User: A tryptophan stands out among the side chains of this site on the target, an SMI1/KNR4 family protein from Gammaproteobacteria. What does the surface around it ask of a 93-residue minibinder?

Target sequence: MPTDTQILAAIDAAFGDSPRPEHFTHYRHCCECAEHDELLRHRDRETLQHADVGNAGWDPICFCSPEGIAYYFPALARFALAEPVPELDWYGWQMVFHLDYGGAENPFFQHCAPQQRQAVAGLLAHLLETRTGLLEMDADSALRAHGVWAG

Starting binder: NKKLQQLKVEYFKVMSTYRELKRELLDAQDEGDWDEYDEIFDEIVELLTDALDDFEEDLENTDDEEVKEFLEDVIEKIEILRASFIALFKDPR

This is the structural model for those sequences.
Amino acid sequence: MPTDTQILAAIDAAFGDSPRPEHFTHYRHCCECAEHDELLRHRDRETLQHADVGNAGWDPICFCSPEGIAYYFPALARFALAEPVPELDWYGWQMVFHLDYGGAENPFFQHCAPQQRQAVAGLLAHLLETRTGLLEMDADSALRAHGVWAG
Amino acid sequence: NKKLQQLKVEYFKVMSTYRELKRELLDAQDEGDWDEYDEIFDEIVELLTDALDDFEEDLENTDDEEVKEFLEDVIEKIEILRASFIALFKDPR
């Protein structure tokens, strides 16, 4: 059974070369789109923090392009495997939501290459095996997402 | 508190679904697809209304003060969100 470190290494290998887009959202659509884009443009894979994305009422990743999600995915995977920070819930619930949304029509899924899909499927399988208690009410979503990503 | 955790996950799913639908609404607006816009607008209002109904039912069925405080908070937030969403996004053309 892989360790957290091995899962993160596979994610880094699959996504670490993903290009950084100039803009992460459709920033001209509205004030909120622009605020999300501004935040993501002032971070990188190393400086993004769970608090930047881990609020149910304020989640920039919901507005983020597939290219932007691919760029940041190593950071998001770290948040899913880390202990929750104060005032934030476990990021794994958000991770499962983002990977499960829209099934095979999910724009990030469609954007990903086979190696990237395999790394994401590996992360989902790892969460299902090692974070069972945290996934309790969300297990069906995680299983469904895994079915799509593992192809 | 297992019930509180369950409700937090449910609230998170409602809010995340709202945000994804809002992005789709804005994309439809940008494309000028007003039939899709109207469908997504109705989906959002239905999502928030159904969530309120579910959370209000949960509030009626609990004696746990921590759960009650959480539910009262999220019901108020969703009521405000629904009202502001309708005000800002109903019939933008």
């Amino acid at each position: 059974m892989p360790t957290d470190t091995q899962i993160l290494a596979a994610i880094d290998a699959a996504f670490g070369d993903s290009p950084r887009p100039e803009h992460f959202t459709h920033y001209r659509h509205c004030c909120e789109c622009a605020e999300h884009d501004e935040l993501l443009r002032h971070r990188d894979r190393e400086t993004l923090q769970h608090a930047d994305v881990g609020n149910a009422g304020w989640d920039p990743i919901c507005f983020c392009s597939p290219e932007g999600i691919a760029y940041y995915f190593p950071a998001l995977a770290r948040f899913a495997l880390a202990e929750p920070v104060p005032e934030l819930d476990w990021y794994g619930w958000q991770m499962v939501f983002h990977l499960d949304y829209g099934g095979a029509e999910n724009p990030f899924f469609q954007h990903c290459a086979p190696q990237q899909r395999q790394a994401v499927a590996g992360l989902l399988a790892h969460l299902l095996e090692t974070r069972t208690g945290l996934l309790e009410m969300d297990a069906d979503s995680a299983l469904r997402a895994h079915g799509v990503w593992a192809g | 508190n297992k019930k509180l955790q369950q409700l937090k996950v449910e609230y998170f799913k409602v809010m995340s679904t709202y945000r994804e639908l809002k992005r789709e609404l804005l994309d439809a607006q940008d494309e000028g697809d007003w039939d899709e816009y109207d469908e997504i607008f109705d989906e959002i209002v239905e999502l928030l209304t159904d969530a309120l109904d579910d959370f209000e039912e949960d509030l009626e069925n609990t004696d746990d003060e921590e759960v009650k405080e959480f539910l009262e908070d999220v019901i108020e937030k969703i009521e405000i969100l629904r009202a502001s969403f309708i005000a800002l996004f109903k019939d933008p053309r």

Model: That tryptophan is the target's W93, and the binder's Q5, V9 and F12 rest against it. They belong to the binder's first helix, which continues past the target's F97, C62 and F63 to H29. Structures and outcomes alike are computed predictions, with no laboratory measurement behind them. Each variant is compared with its parent, the best design up to that point.

User: Does K2N make this a weaker binder of the target?

Model: Yes, it is predicted to be far weaker. The binder's K2, at the start of the first helix, forms a salt bridge with the target's E136. Asparagine is shorter and uncharged, so it probably cannot replace that pairing, though the variant has no reliable placement in which to check.

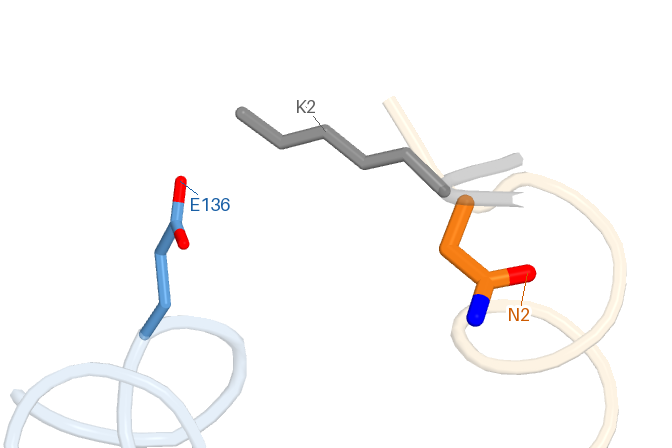
K2N beside the target's E136, with the old side chain in gray, the new one in orange and the target residue in blue. Only one of the repeated predictions is pictured each time, with dashes for its possible hydrogen bonds; only those that persist from model to model count as bonds in the text.

User: Is T17L likely to be harmful to binding?

Model: Yes, it is predicted to be very harmful. The binder's T17, midway along the first helix, only grazes the target's F97, and with leucine the binder's position becomes uncertain. So slight a contact does not explain so large a loss.

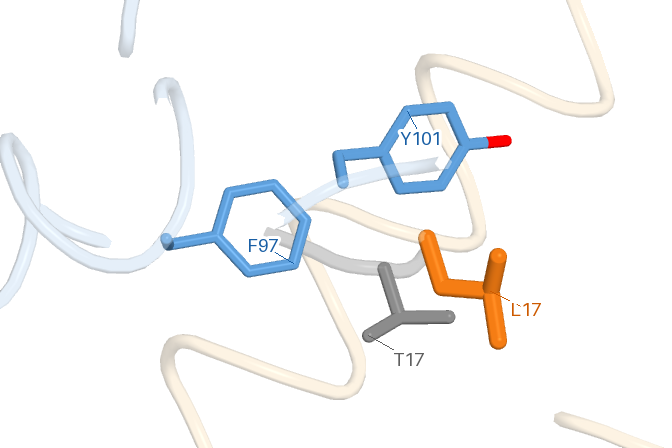
T17L with the target's F97 and Y101.

User: Briefly: K8N and binding?

Model: It severely impairs predicted binding. The binder's K8 makes a salt bridge with D89 in a target loop. No dependable arrangement emerges for the variant, but as at position 2, trading a long, positive side chain for a short, neutral one is a plausible cause.

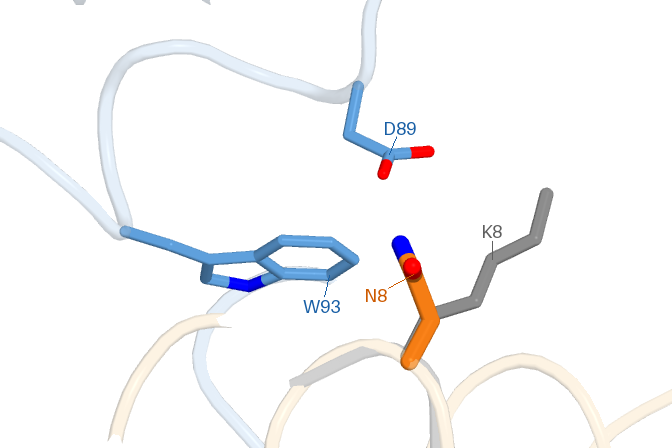
K8N laid onto the parent's pose, with the target's D89 and W93.

User: Compared with the parent, does the variant with Y11E and S16Q have improved binding?

Model: No, predicted binding declines sharply. The binder's Y11 has no consistent contact with the target, while S16 sits against the target's F97. The variant cannot be placed with confidence. Glutamine may be too long and polar beside that ring, or the new glutamate may be at fault; their effects cannot be separated.

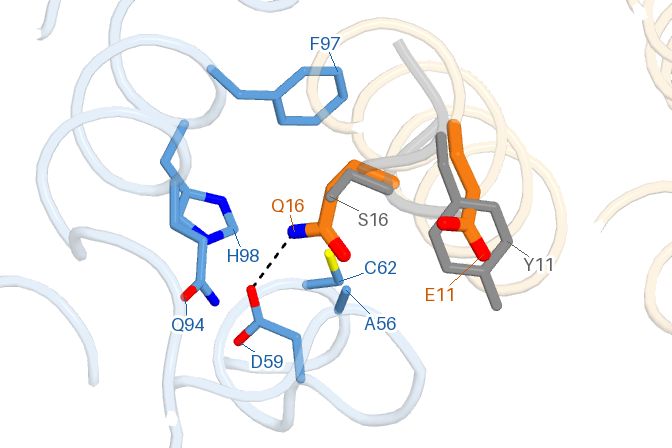
S16Q and Y11E, with target residues including A56, C62, Q94 and F97.

User: Following K13G and L21K, how does the binder compare with the parent?

Model: It is predicted to bind worse. The binder's K13 forms a salt bridge with the target's D138, whereas glycine merely brushes the target's A56. Position 21 loses its faint touch on the target's Y101. The binder also shifts, and its R19 gives up hydrogen bonds to the target's H36 and D59 backbone. The missing charge and glycine's flexibility could both matter, but neither substitution is tested alone.

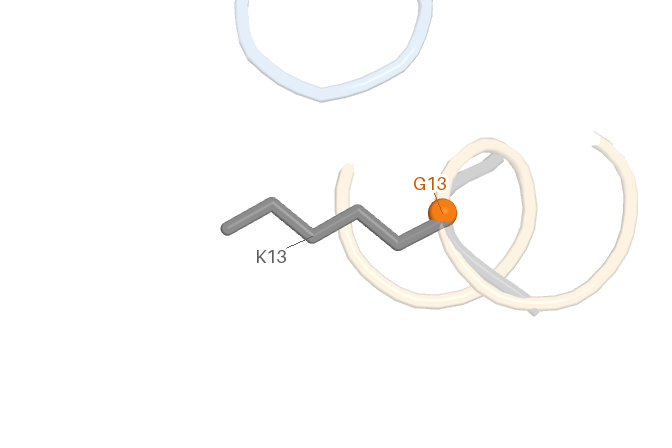
K13G, with the parent laid onto the variant's pose.

User: Do Q6E and K13P make it a weaker binder?

Model: Yes, far weaker in the prediction. In the parent, Q6 lies against the target's M137 and K13 pairs with the target's D138; the variant finds no trustworthy fit. Proline removes the charge and tends to break helices, which makes it a suspect, although Q6E may contribute.

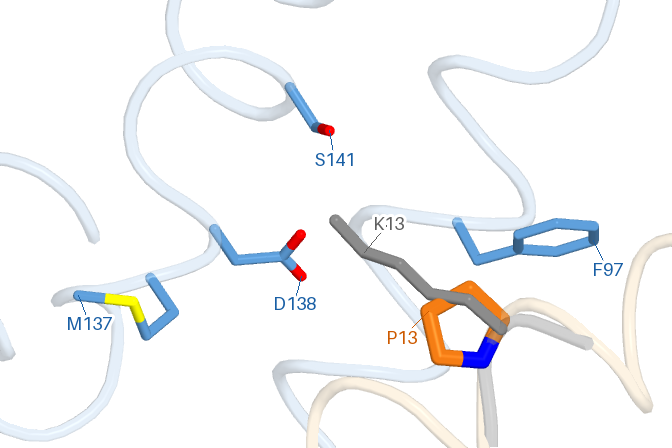
K13P laid onto the parent's pose, with the target's F97, M137, D138 and S141.

User: Is K13E alone likely to be harmful?

Model: Yes, the expected harm is large. The substitution puts a negative charge where the binder's lysine meets the target's negative D138. Repulsion is a reasonable inference, though the variant's contacts are too uncertain to read.

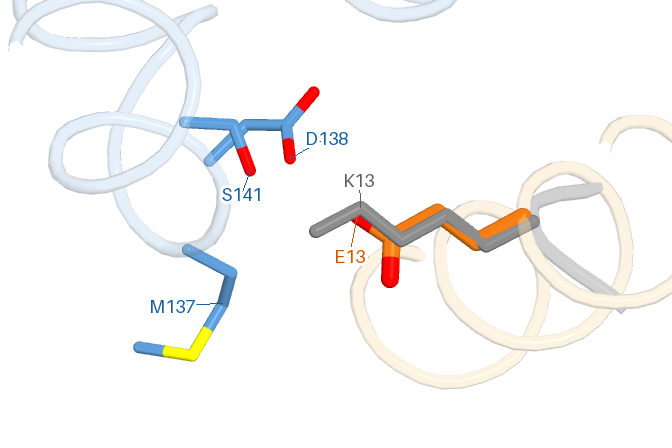
K13E laid onto the parent's pose, with the target's M137, D138 and S141.

User: Briefly: L26F with D27L, and binding?

Model: Together they greatly impair predicted binding. Late in the first helix, the binder's L26 leans on the target's H29, and D27 hydrogen-bonds to the target's H26. Leucine's side chain cannot make that bond, but with paired substitutions and no reliable structure for the complex, neither can take the blame.

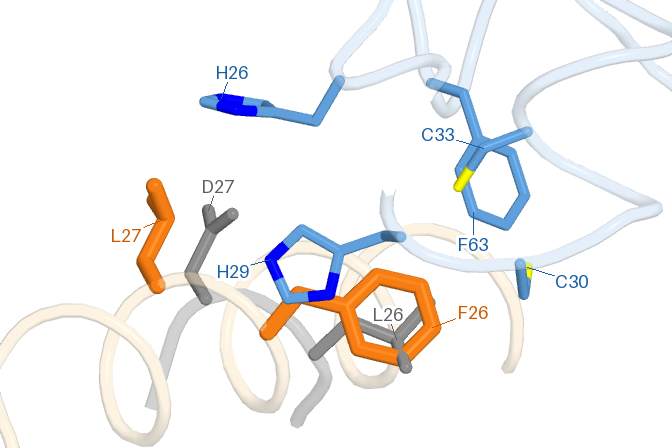
L26F and D27L with the target's H26, H29, C30, C33 and F63.

User: Against the parent, does the variant with K22M and E56K have improved binding?

Model: No, computed binding falls steeply. The binder's K22 forms a salt bridge with the target's E32 and lies against its F63, while E56, on the binder's second helix, has no regular partner on the target. The variant's placement is unresolved. Methionine keeps a long, flexible chain without the charge, which may be the cost, though an indirect effect of E56K is possible.

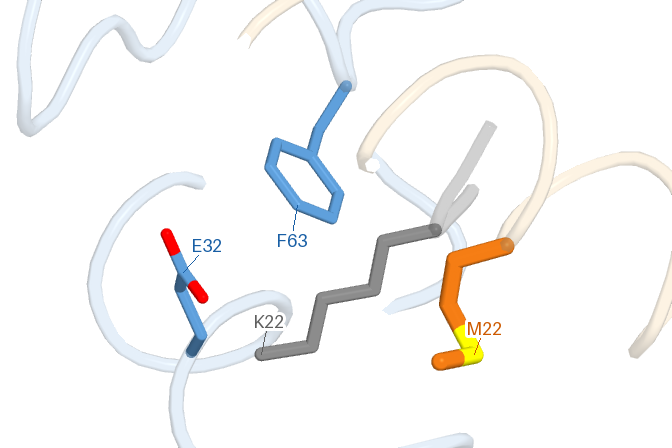
K22M with the target's E32 and F63.

User: Following E20D, how does the binder compare with the parent?

Model: It is modelled as binding worse. The binder's E20 rests against the target's C62, F97 and Y101. With aspartate the binder docks differently, leaving its D20 near the like charge of the target's D89. The shorter side chain probably offers less carbon to that largely hydrophobic patch. The starting design remains the parent.

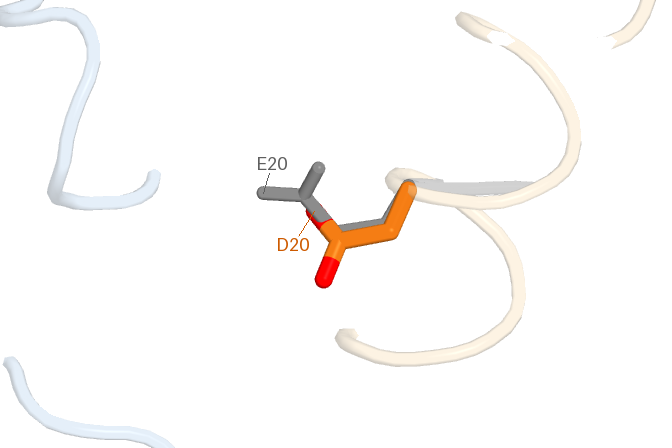
E20D, with the parent laid onto the variant's pose.

User: Does L26Y make this a weaker binder?

Model: No, it is predicted to be far stronger. Where leucine touches the target's H29, tyrosine settles against its C30, C33 and F63, and the broad ring plausibly suits these sulfur-bearing and aromatic neighbors. Elsewhere, the binder's K2 gains contact with the target's M137, and V9 and K13 nestle against the target's D138, while Q5 and Q6 lose their packing. Phenylalanine at 26 appears only alongside D27L, so whether the hydroxyl matters is unclear. L26Y is carried forward.

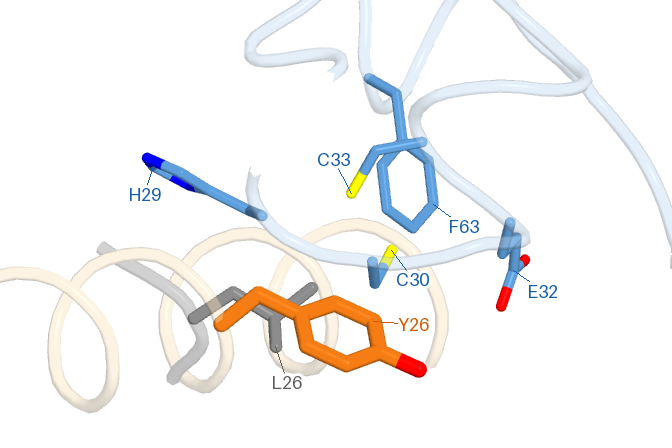
L26Y with the target's H29, C30, E32, C33 and F63.

User: Are R19Q and E20M together likely to be harmful?

Model: No, they are predicted to be beneficial. The binder's R19 has a salt bridge to the target's E32, a hydrogen bond to its H36 and contacts along its G57 loop. Glutamine gives up much of this, but hydrogen-bonds to the target's backbone at A56 and D59 and still touches C62 and F63. The binder's M20 meets the target's C62, F97 and Y101 as glutamate does, perhaps more comfortably for lacking a charge. The binder's R23 gains a bond to the target's C64 backbone, while E24 loses its bond to the target's Y101. Both substitutions join the parent, and neither can be credited alone.

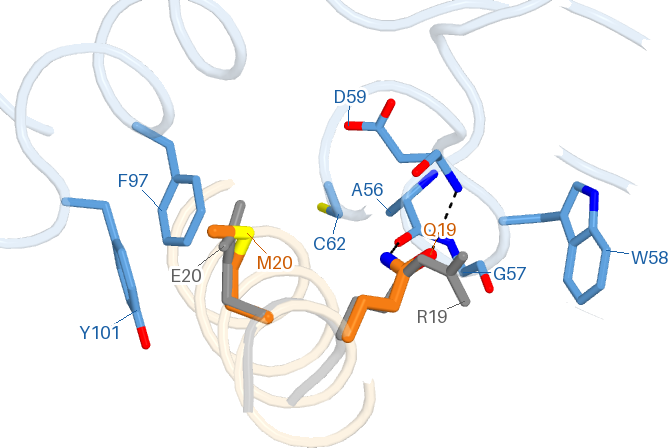
R19Q and E20M, with target residues including A56, D59, C62, F97 and Y101.

User: Briefly: K13E on this parent, and binding?

Model: It impairs predicted binding. The binder's K13 here has a salt bridge with the target's D138 and a hydrogen bond to its S141. Glutamate instead sets a like charge beside D138, and the binder's V9 loses touch with that residue too. This supports the repulsion inferred earlier, and the lysine stays.

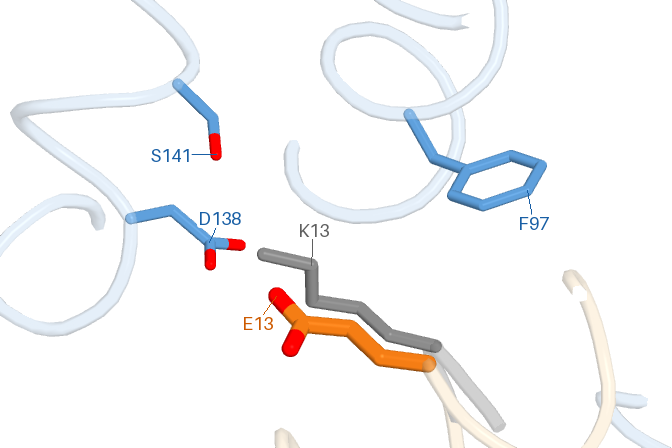
K13E with the target's F97, D138 and S141.

User: Compared with the parent, does the S16L variant have improved binding?

Model: Yes, predicted binding improves. The binder's serine touches the target's F97, whereas leucine also reaches its A56, D59, C62 and Q94, apparently filling a hollow that serine leaves open. The binder's Q5 gains hydrogen bonds to the target's backbone at G133 and L134, and K2 fits more closely against the target's E136, though F12 and K13 lose some packing. S16L is carried forward.

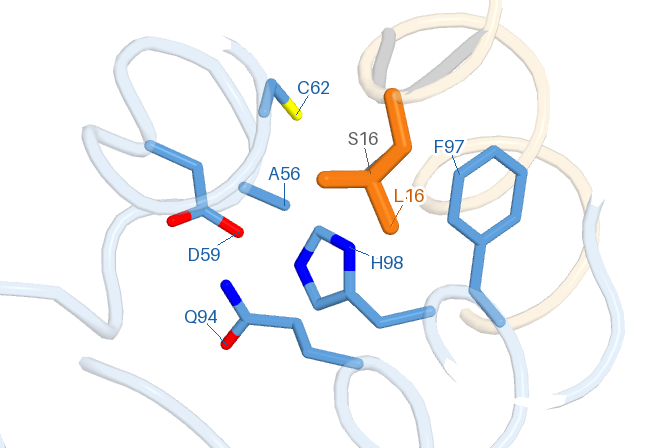
S16L with the target's A56, D59, C62, Q94, F97 and H98.

User: Following L16I, how does the binder compare with the parent?

Model: It is expected to bind worse. Isoleucine keeps the target's A56, C62, Q94 and F97 but misses D59. The contacts just gained by the binder's K2 and Q5 disappear, although its K13 now touches the target's F97. Isoleucine is the same size as leucine but branches nearer the backbone, so shape seems to matter here. Leucine stays.

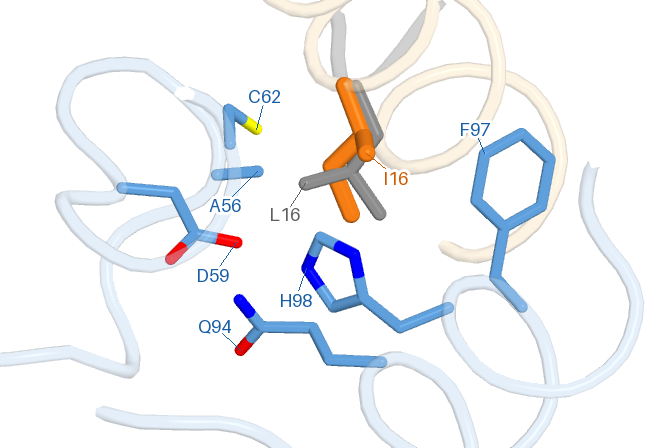
L16I with the target's A56, D59, C62, Q94, F97 and H98.

User: Does D30S make this a weaker binder?

Model: No, predicted binding is essentially unchanged. Both aspartate and serine lie against the target's H29 and hydrogen-bond to it, suggesting that this end of the helix can manage with a small, neutral polar group. The binder's Q5 loses contact with the target's M137 at no evident cost. The parent keeps D30.

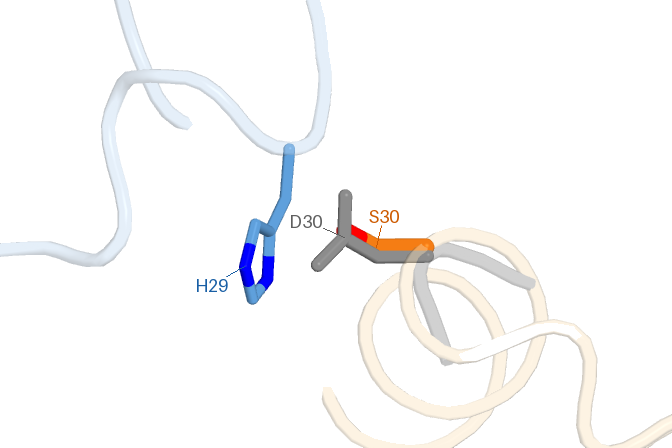
D30S with the target's H29.

User: Is D27N likely to be harmful to binding?

Model: No, it is predicted to be neutral. The binder's D27 hydrogen-bonds to the target's H26 and H29 and rests against the latter. Asparagine retains only the bond to H29, which appears to be enough without the charge. The parent keeps D27.

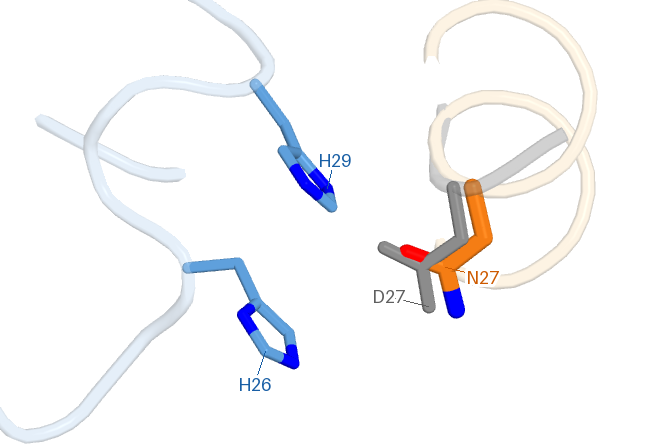
D27N with the target's H26 and H29.

User: Briefly: Q5I with M15F, and binding?

Model: There is no appreciable predicted effect. Isoleucine at binder position 5 still touches the target's W93 and M137, but loses contact with L134 and glutamine's hydrogen bonds to the G133 and L134 backbone. Phenylalanine at 15 lies on the target's G57, as methionine does. Both positions may be tolerant, or the effects may cancel. Neither substitution is kept.

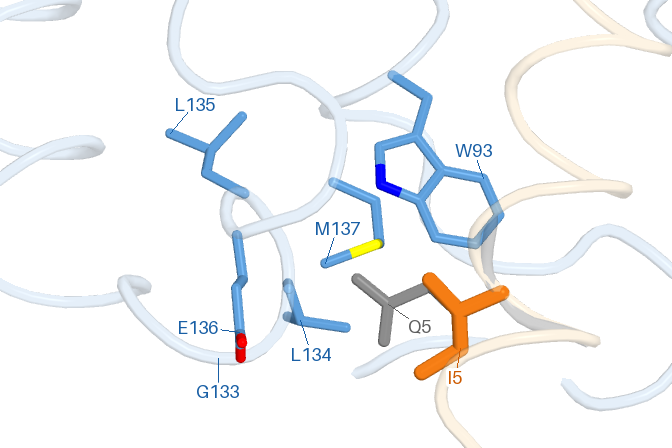
Q5I, with target residues including W93, G133, L134 and M137.

User: Which design ranks best overall?

Model: The one carrying S16L, R19Q, E20M and L26Y. It is predicted to bind far better than the start, and its interface is modelled with confidence.

Its sequence: NKKLQQLKVEYFKVMLTYQMLKRELYDAQDEGDWDEYDEIFDEIVELLTDALDDFEEDLENTDDEEVKEFLEDVIEKIEILRASFIALFKDPR

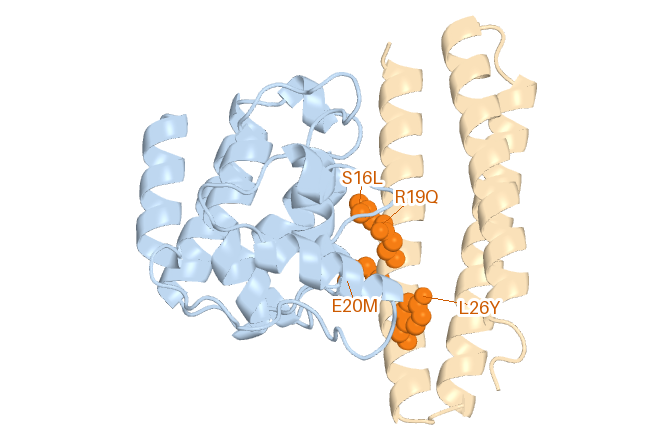
The whole final complex, with the target in pale blue, the binder in pale orange and the side chains that differ from the start as orange spheres.

User: What does this target want from a binder?

Model: The predictions favor a long helix that combines close hydrophobic fit with well-placed positive charges. The clearest gains come from tyrosine at binder position 26, against the target's C30, C33 and F63, and leucine at 16, among the target's A56, C62 and F97. Glutamine at 19 and methionine at 20 are favored as a pair, one bonding to the target's backbone and the other covering its C62, F97 and Y101. The binder's V9 and F12 on the target's W93, and R23 along the target's C62 to C64 backbone, also belong to the interface, though no variant tests them.

Lysines are favored at binder positions 2, 8 and 13, facing the target's E136, D89 and D138, and less certainly at 22, facing its E32. Binder positions 27 and 30 suit polar side chains that can hydrogen-bond to the target's H29, and either can lose its charge singly.

The predictions argue against removing those lysines, placing an acid at 13, shortening 20 to aspartate, or using isoleucine at 16 or leucine at 17. Glycine and proline at 13 also look unwise, though each appears only alongside another substitution.